The starting design was a 91-residue minibinder against the sensory rhodopsin transducer.

Target sequence: MTIEPTEQGNTAHKTAPPANANGHTYWVIPDGYIPPESRGTLESHESICVLNTGANDAKLHITIYFEDREPLEDILAEVPARRTQHIRTASLRSGEESIPPGVPYAITVSSNIPVIIQYSRLDTTQPELALMSVMAYPLG

Starting design: YRMLQIRNKVFVVIDIKRGKEALKKLAEVERIVEKYGGQLNATYAPGSPRGALTFVVVFDVDPENLSDEEIKRRVEKIVDEIMKEVDKLLQ

Here is the predicted structure of the unmutated complex.
Amino acid sequence: MTIEPTEQGNTAHKTAPPANANGHTYWVIPDGYIPPESRGTLESHESICVLNTGANDAKLHITIYFEDREPLEDILAEVPARRTQHIRTASLRSGEESIPPGVPYAITVSSNIPVIIQYSRLDTTQPELALMSVMAYPLG
Amino acid sequence: YRMLQIRNKVFVVIDIKRGKEALKKLAEVERIVEKYGGQLNATYAPGSPRGALTFVVVFDVDPENLSDEEIKRRVEKIVDEIMKEVDKLLQ
Repeated sequence: MTIEPTEQGNTAHKTAPPANANGHTYWVIPDGYIPPESRGTLESHESICVLNTGANDAKLHITIYFEDREPLEDILAEVPARRTQHIRTASLRSGEESIPPGVPYAITVSSNIPVIIQYSRLDTTQPELALMSVMAYPLG
Repeated sequence: YRMLQIRNKVFVVIDIKRGKEALKKLAEVERIVEKYGGQLNATYAPGSPRGALTFVVVFDVDPENLSDEEIKRRVEKIVDEIMKEVDKLLQ
């Protein structure tokens, strides 16, 4: 008895070329900080910039770690196939909780498929303005 | 400094208040970090109130054979030695 697989309805299509996903599936951003103030019309913020070169949607699980309190967990995000997404860390929520400004944190991101992650911070709390952009650290 | 262990890595985040001075000597700082088995990643953000230069030092650790407490103790000892040498360098 041989049973042949049959694709119906919303079942994923095996003809997609999933081998073209690039990057890693686990990333660490060890130094996060949302400046507590903004000056002028530019808002201080930090962003997680995710590139999905693959043929399938990337489903992200984000965890925020602190020095002195329990992590924020179960934070979900998605980056559509062949797209990029810029996620402001201030917009991340675990239930009703968010990252408090002025408190150092770290981020881990897991993905169901390989992605490439860059991280940035704009600090407008002083006239000199500070901009930083760095690749996240891949672990897997 | 702040310490985070994820899997077989420990990330130590150090904000450098004398960042402009440290930037001039970054190659020497990297040699110090590497002498103790660490990998230095540096972020330069002039104008930041946390300081212009942040060091992220990454160590390989063996969580399959060492407890979290023992890993923390060993890394803290190494970091203390690194900071002593870096402080001396930046005088």

All structures and binding changes here were computed, and none was checked by experiment.

The binder rested its strands against the target. Its L4, I6, F11, V13, V56 and V58 covered a largely hydrophobic surface including target Y26, V28, P30, Y65, Y137 and L139. Binder R2 and R50 both formed salt bridges with target D31, and R2 also paired with target E67.

Each design was built on the current lead, initially the starting design, and its replacements were kept only if it became the new lead.

## Design 1

R50K and V58I replaced an arginine touching target D31 and Y33 and a valine against target Y137. Predicted affinity stayed about level with the current lead. I58 kept its contact, while K50 gave up both for target P104. Losing the salt bridge may have been offset by escaping repulsion from target R121.

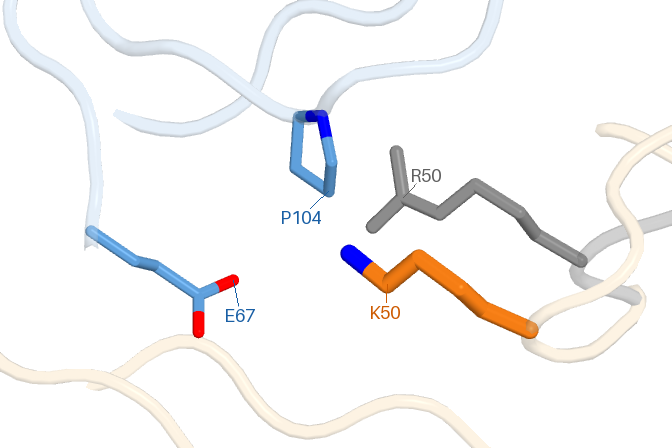
R50K near target E67 and P104, with the old side chain gray, the new one orange and target residues blue. The close-ups each come from a single predicted structure, whose polar contacts are dashed; the text counts only contacts that most of the models share.

## Design 2

L4M, V13I and P46I changed residues lying against target Y65, against target P30 and D31, and marginally near target L129 and A130, respectively. Modelled binding was essentially unchanged. M4 and I13 preserved their contacts and M4 also reached target A106, suggesting that both sites accepted slightly larger hydrophobic groups.

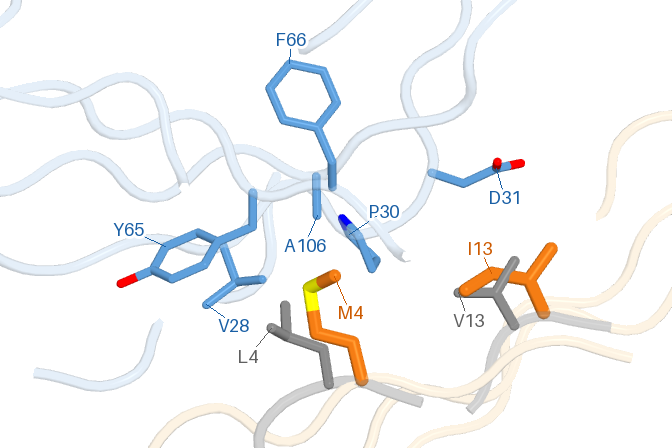
L4M and V13I with target P30, D31, Y65 and A106.

## Design 3

R7I removed an arginine resting on target Y26, and T54D replaced a threonine grazing target D31. Against the current lead, the pair lowered predicted affinity. I7 found no stable partner, D54 put negative charge beside target D31, and binder R50 lost its salt bridge there. Repulsion and lost packing could both have contributed.

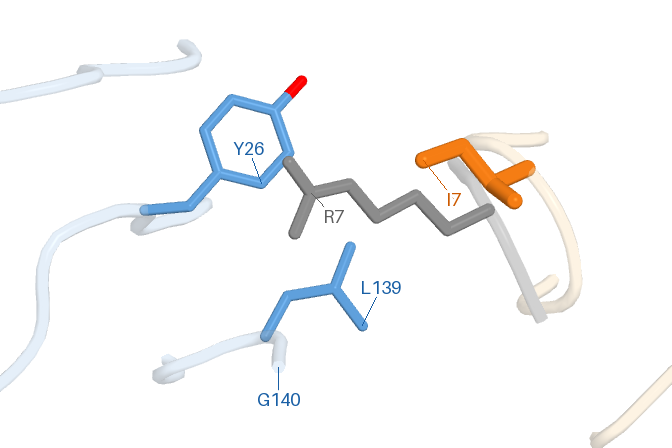
R7I near target Y26, L139 and G140.

## Design 4

R2Q and R50L removed both arginines paired with target D31, while F11L shrank the side chain spanning target V28, P30, Y137 and L139. The binder was expected to grip far more loosely, and it could not be placed reliably. Losing charge pairing and aromatic coverage together was a plausible cause.

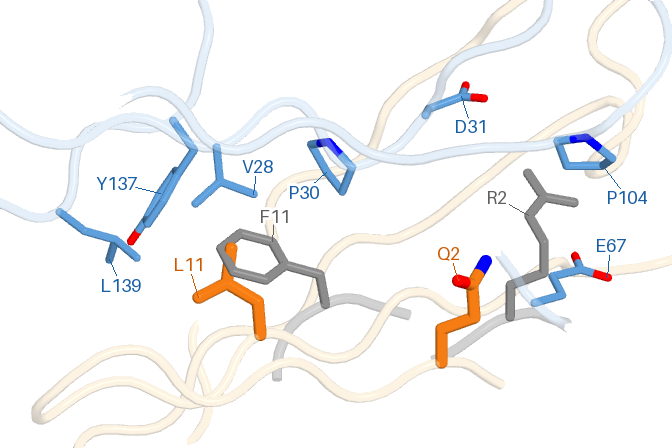
F11L and R2Q with target V28, P30, D31, E67 and Y137.

## Design 5

Y44F, A45P and P46A rewrote a binder loop. Y44 had no lasting contact, A45 brushed target A130 and M132, and P46 brushed target L129 and A130. The result was a superior predicted binder and became the current lead.

F44 settled against target Y33 and R121, and P45 against target D123, Q126 and A130, while A46 stayed peripheral. Dropping the hydroxyl may have eased burial of the ring, and proline may have stiffened the loop. Together the changes apparently outweighed a lost hydrogen bond between binder Q39 and target Y137.

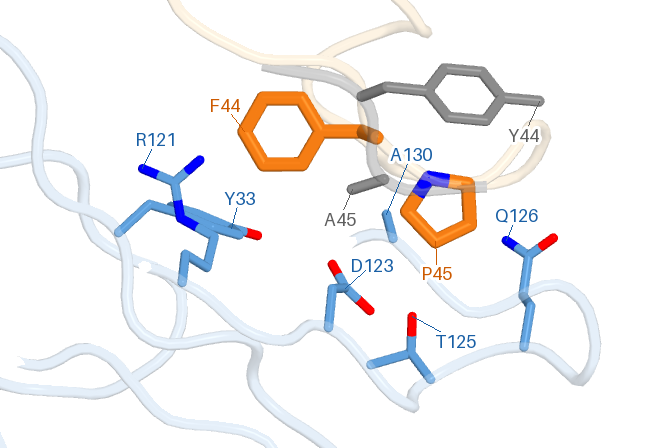
Y44F and A45P with target Y33, R121, D123, Q126 and A130.

## Design 6

F44M and P45Q replaced those newly engaged loop residues, and R50W removed an arginine touching target D31, Y33 and P104. Computed affinity was lower. M44 moved to target D31 and M132, Q45 and W50 found no steady partners, and binder G47 lost its backbone hydrogen bond to target Q126. The more flexible side chains may have loosened the loop's fit.

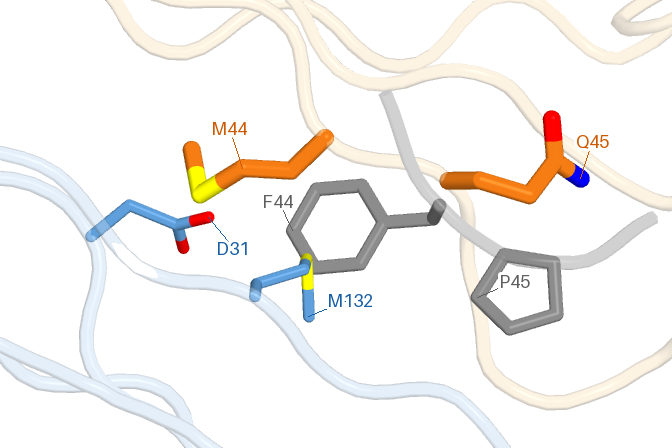
F44M and P45Q with target D31 and M132.

## Design 7

F11W enlarged the ring over target V28 and P30. P45H replaced the proline against target D123, Q126 and A130, and A46F an alanine skimming target Q126. Predicted affinity sank far below the current lead. W11 kept the same partners, but H45 and F46 only grazed target A130, and binder F44 left target R121. Bulky rings may have unseated the loop, though a cost from W11 could not be excluded.

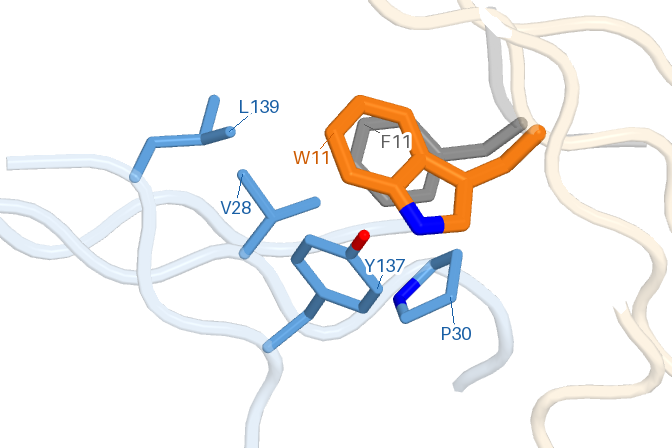
F11W with target V28, P30, Y137 and L139.

## Design 8

N8D changed a residue without steady target contact, and A46P restored the proline near target Q126. Predicted binding was about the same. D8 remained uninvolved and P46 peripheral. New contacts elsewhere, including a hydrogen bond from binder S48 to target D123, brought no evident benefit.

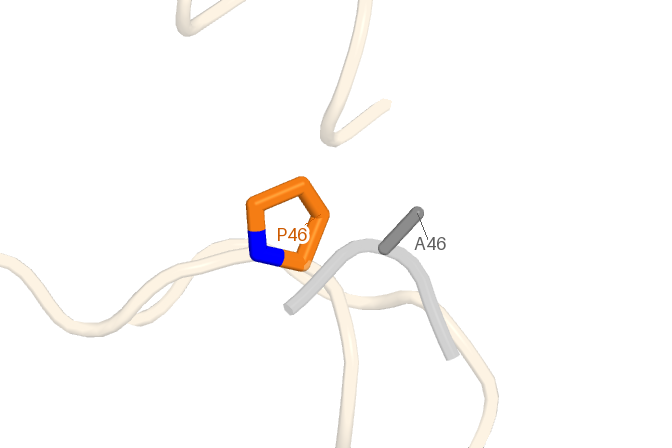
A46P, with no target residue close enough to be drawn.

## Design 9

Y1F altered a residue brushing target E67, P45T removed the proline against target D123, Q126 and A130, and R50K replaced an arginine paired with target D31. Together they lowered modelled affinity. F1 and K50 had no lasting contacts, T45 only skimmed target R121 and M132, and binder F44 lost target R121. R50K had been tolerated in design 1, which cast some suspicion on P45T, although the loop had changed since.

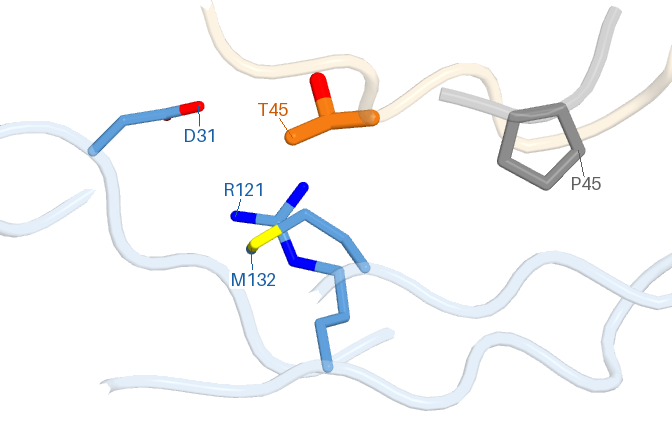
P45T near target D31, R121 and M132.

## Design 10

T43E and S48Q replaced small residues lightly touching target A130 and Q126, respectively. The predicted grip was looser than the current lead's. E43 reached target M132 and Q48 lay against target Q126, but binder F44 lost target R121 and binder G47 lost its hydrogen bond. E43 also sat near target D31, so repulsion may again have mattered.

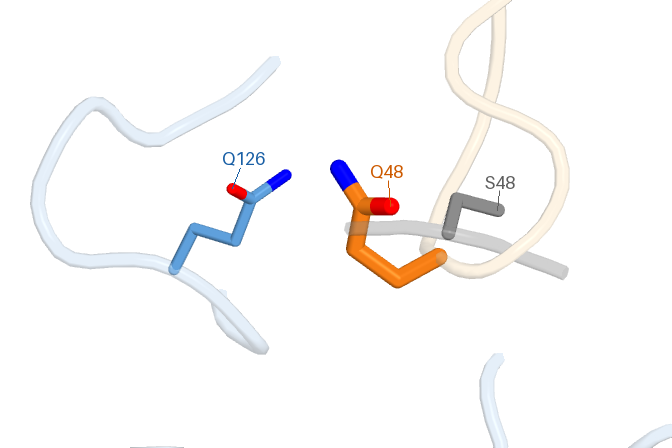
S48Q beside target Q126.

## Design 11

K9R changed a lysine against target L139, F11T removed the ring over target V28, P30 and Y137, and A46N altered the residue near target Q126. This was predicted to be a much inferior binder, with no dependable pose. Small, polar threonine was the likeliest culprit, since it could hardly cover the same hydrophobic surface.

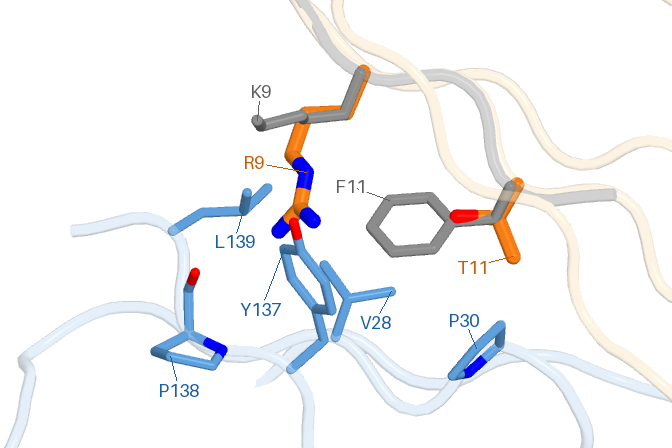
F11T and K9R laid onto the earlier design's pose, with target V28, P30, Y137 and L139.

## Design 12

A42G removed a methyl group resting on target M132, and A46P again replaced the alanine near target Q126. Predicted affinity was higher, making this the current lead. G42 only grazed target M132, P46 skimmed target Q126 and E128, and binder F11 lost target L139, so contacts did not explain the gain. Design 8 had included A46P without improving, which hinted at glycine's smaller size or backbone freedom, but N8D clouded that comparison.

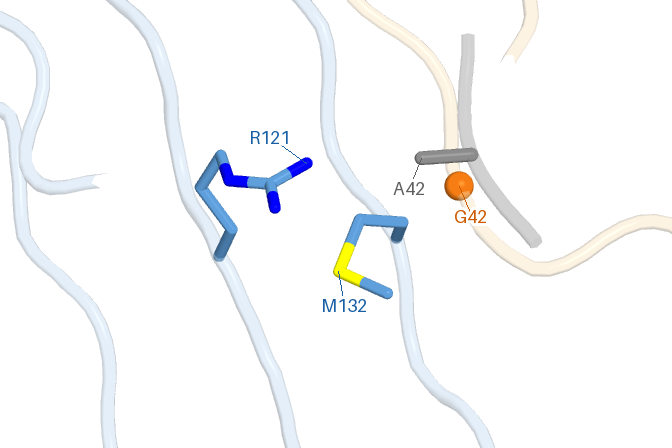
A42G near target R121 and M132.

## Design 13

L40T changed a residue with no stable target contact, and F44Y returned a hydroxyl to the ring against target Y33 and R121. Computed affinity fell below the current lead. The pose shifted: Y44 kept target R121 but traded Y33 for D31 and M132, and binder P45 lost target D123 and Q126. The hydroxyl may have displaced the loop, though T40 could have acted through the fold.

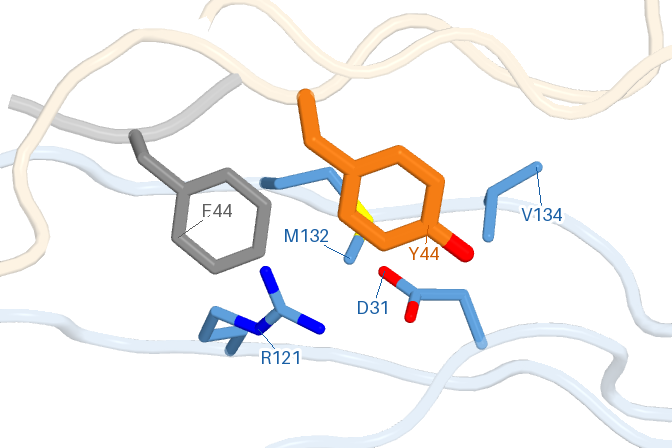
F44Y with target D31, R121, M132 and V134.

## Design 14

R7L replaced an arginine that lay on target Y26 and hydrogen-bonded to the backbone of target L139. P45V changed the proline against target D123, Q126 and A130, and V58Y enlarged the residue on target Y137. Predicted binding was sharply reduced. L7 barely reached target Y26 and binder G47 lost its hydrogen bond, yet V45 and Y58 kept their partners and new hydrogen bonds appeared. The contacts did not account for so large a drop.

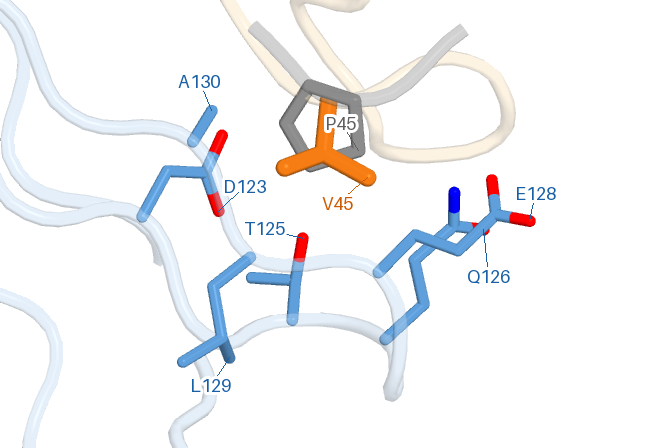
P45V with target D123, Q126 and A130.

## Design 15

R2E reversed a charge paired with target D31, K9N shortened the residue on target L139, and G47K replaced the glycine bonded to target Q126. The combination greatly lowered expected affinity and left no trustworthy pose. Glutamate would probably be repelled by target D31 and E67, and lysine may have strained the loop.

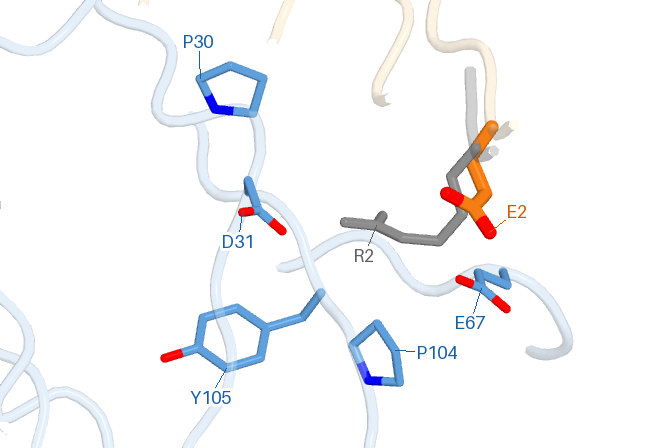
R2E near target D31, E67 and P104.

## Design 16

R2H replaced the arginine touching target D31, E67 and P104, R7G removed the side chain at target Y26 and L139, and K17S changed a residue without steady contact. The modelled grip was far looser. H2 hydrogen-bonded to target D31 and the backbone of target P30 but formed no salt bridge, while G7 and S17 had no stable partners. Shorter, mostly neutral histidine was probably a poor substitute for arginine, and losing R7 may have added to the cost.

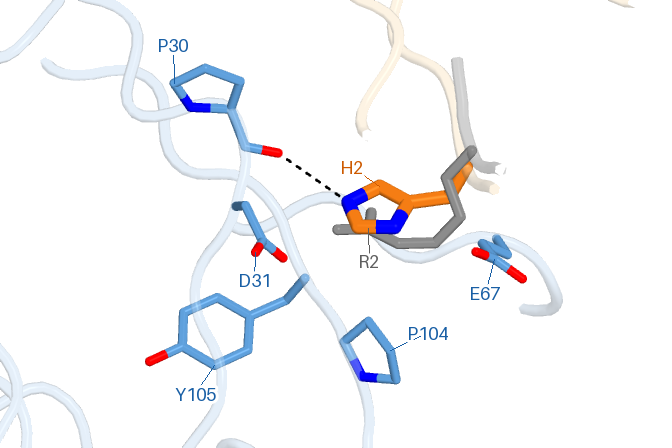
R2H with target P30, D31, E67 and P104.

## What the predictions favored

Design 12 was the best overall, with far stronger predicted binding than the start and a confidently modelled interface. It carried A42G, Y44F and A45P, with position 46 back to proline.

Final design: YRMLQIRNKVFVVIDIKRGKEALKKLAEVERIVEKYGGQLNGTFPPGSPRGALTFVVVFDVDPENLSDEEIKRRVEKIVDEIMKEVDKLLQ

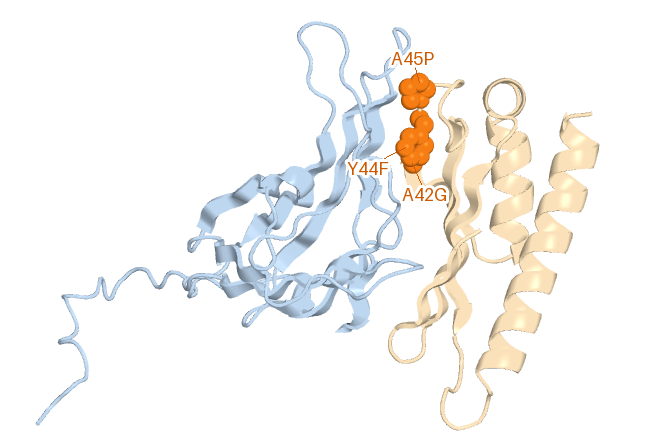
The final complex, with the target pale blue, the binder pale orange and side chains that differ from the start as orange spheres.

Because replacements came in groups, the preferences at single positions remained inferences. The predictions favored hydrophobic side chains at binder positions 4, 6, 11, 13, 56 and 58, covering target Y26, V28, P30, Y65, Y137 and L139. Modest changes were tolerated at 4, 13 and 58, whereas every design that replaced F11 fared far worse.

They also favored arginine at binder position 2 for target D31, and at 7 for target Y26 and L139. Binder R50 added another salt bridge to target D31 but appeared less essential. Acidic residues near target D31, as at binder positions 2, 43 and 54, were best avoided.

Finally, they favored a compact binder loop, with F44 against target Y33 and R121, P45 against target D123, Q126 and A130, and the G47 backbone bonded to target Q126, preceded by glycine at 42. Designs with polar or bulkier replacements at 44, 45 or 47 all had weaker predicted binding than the lead they came from.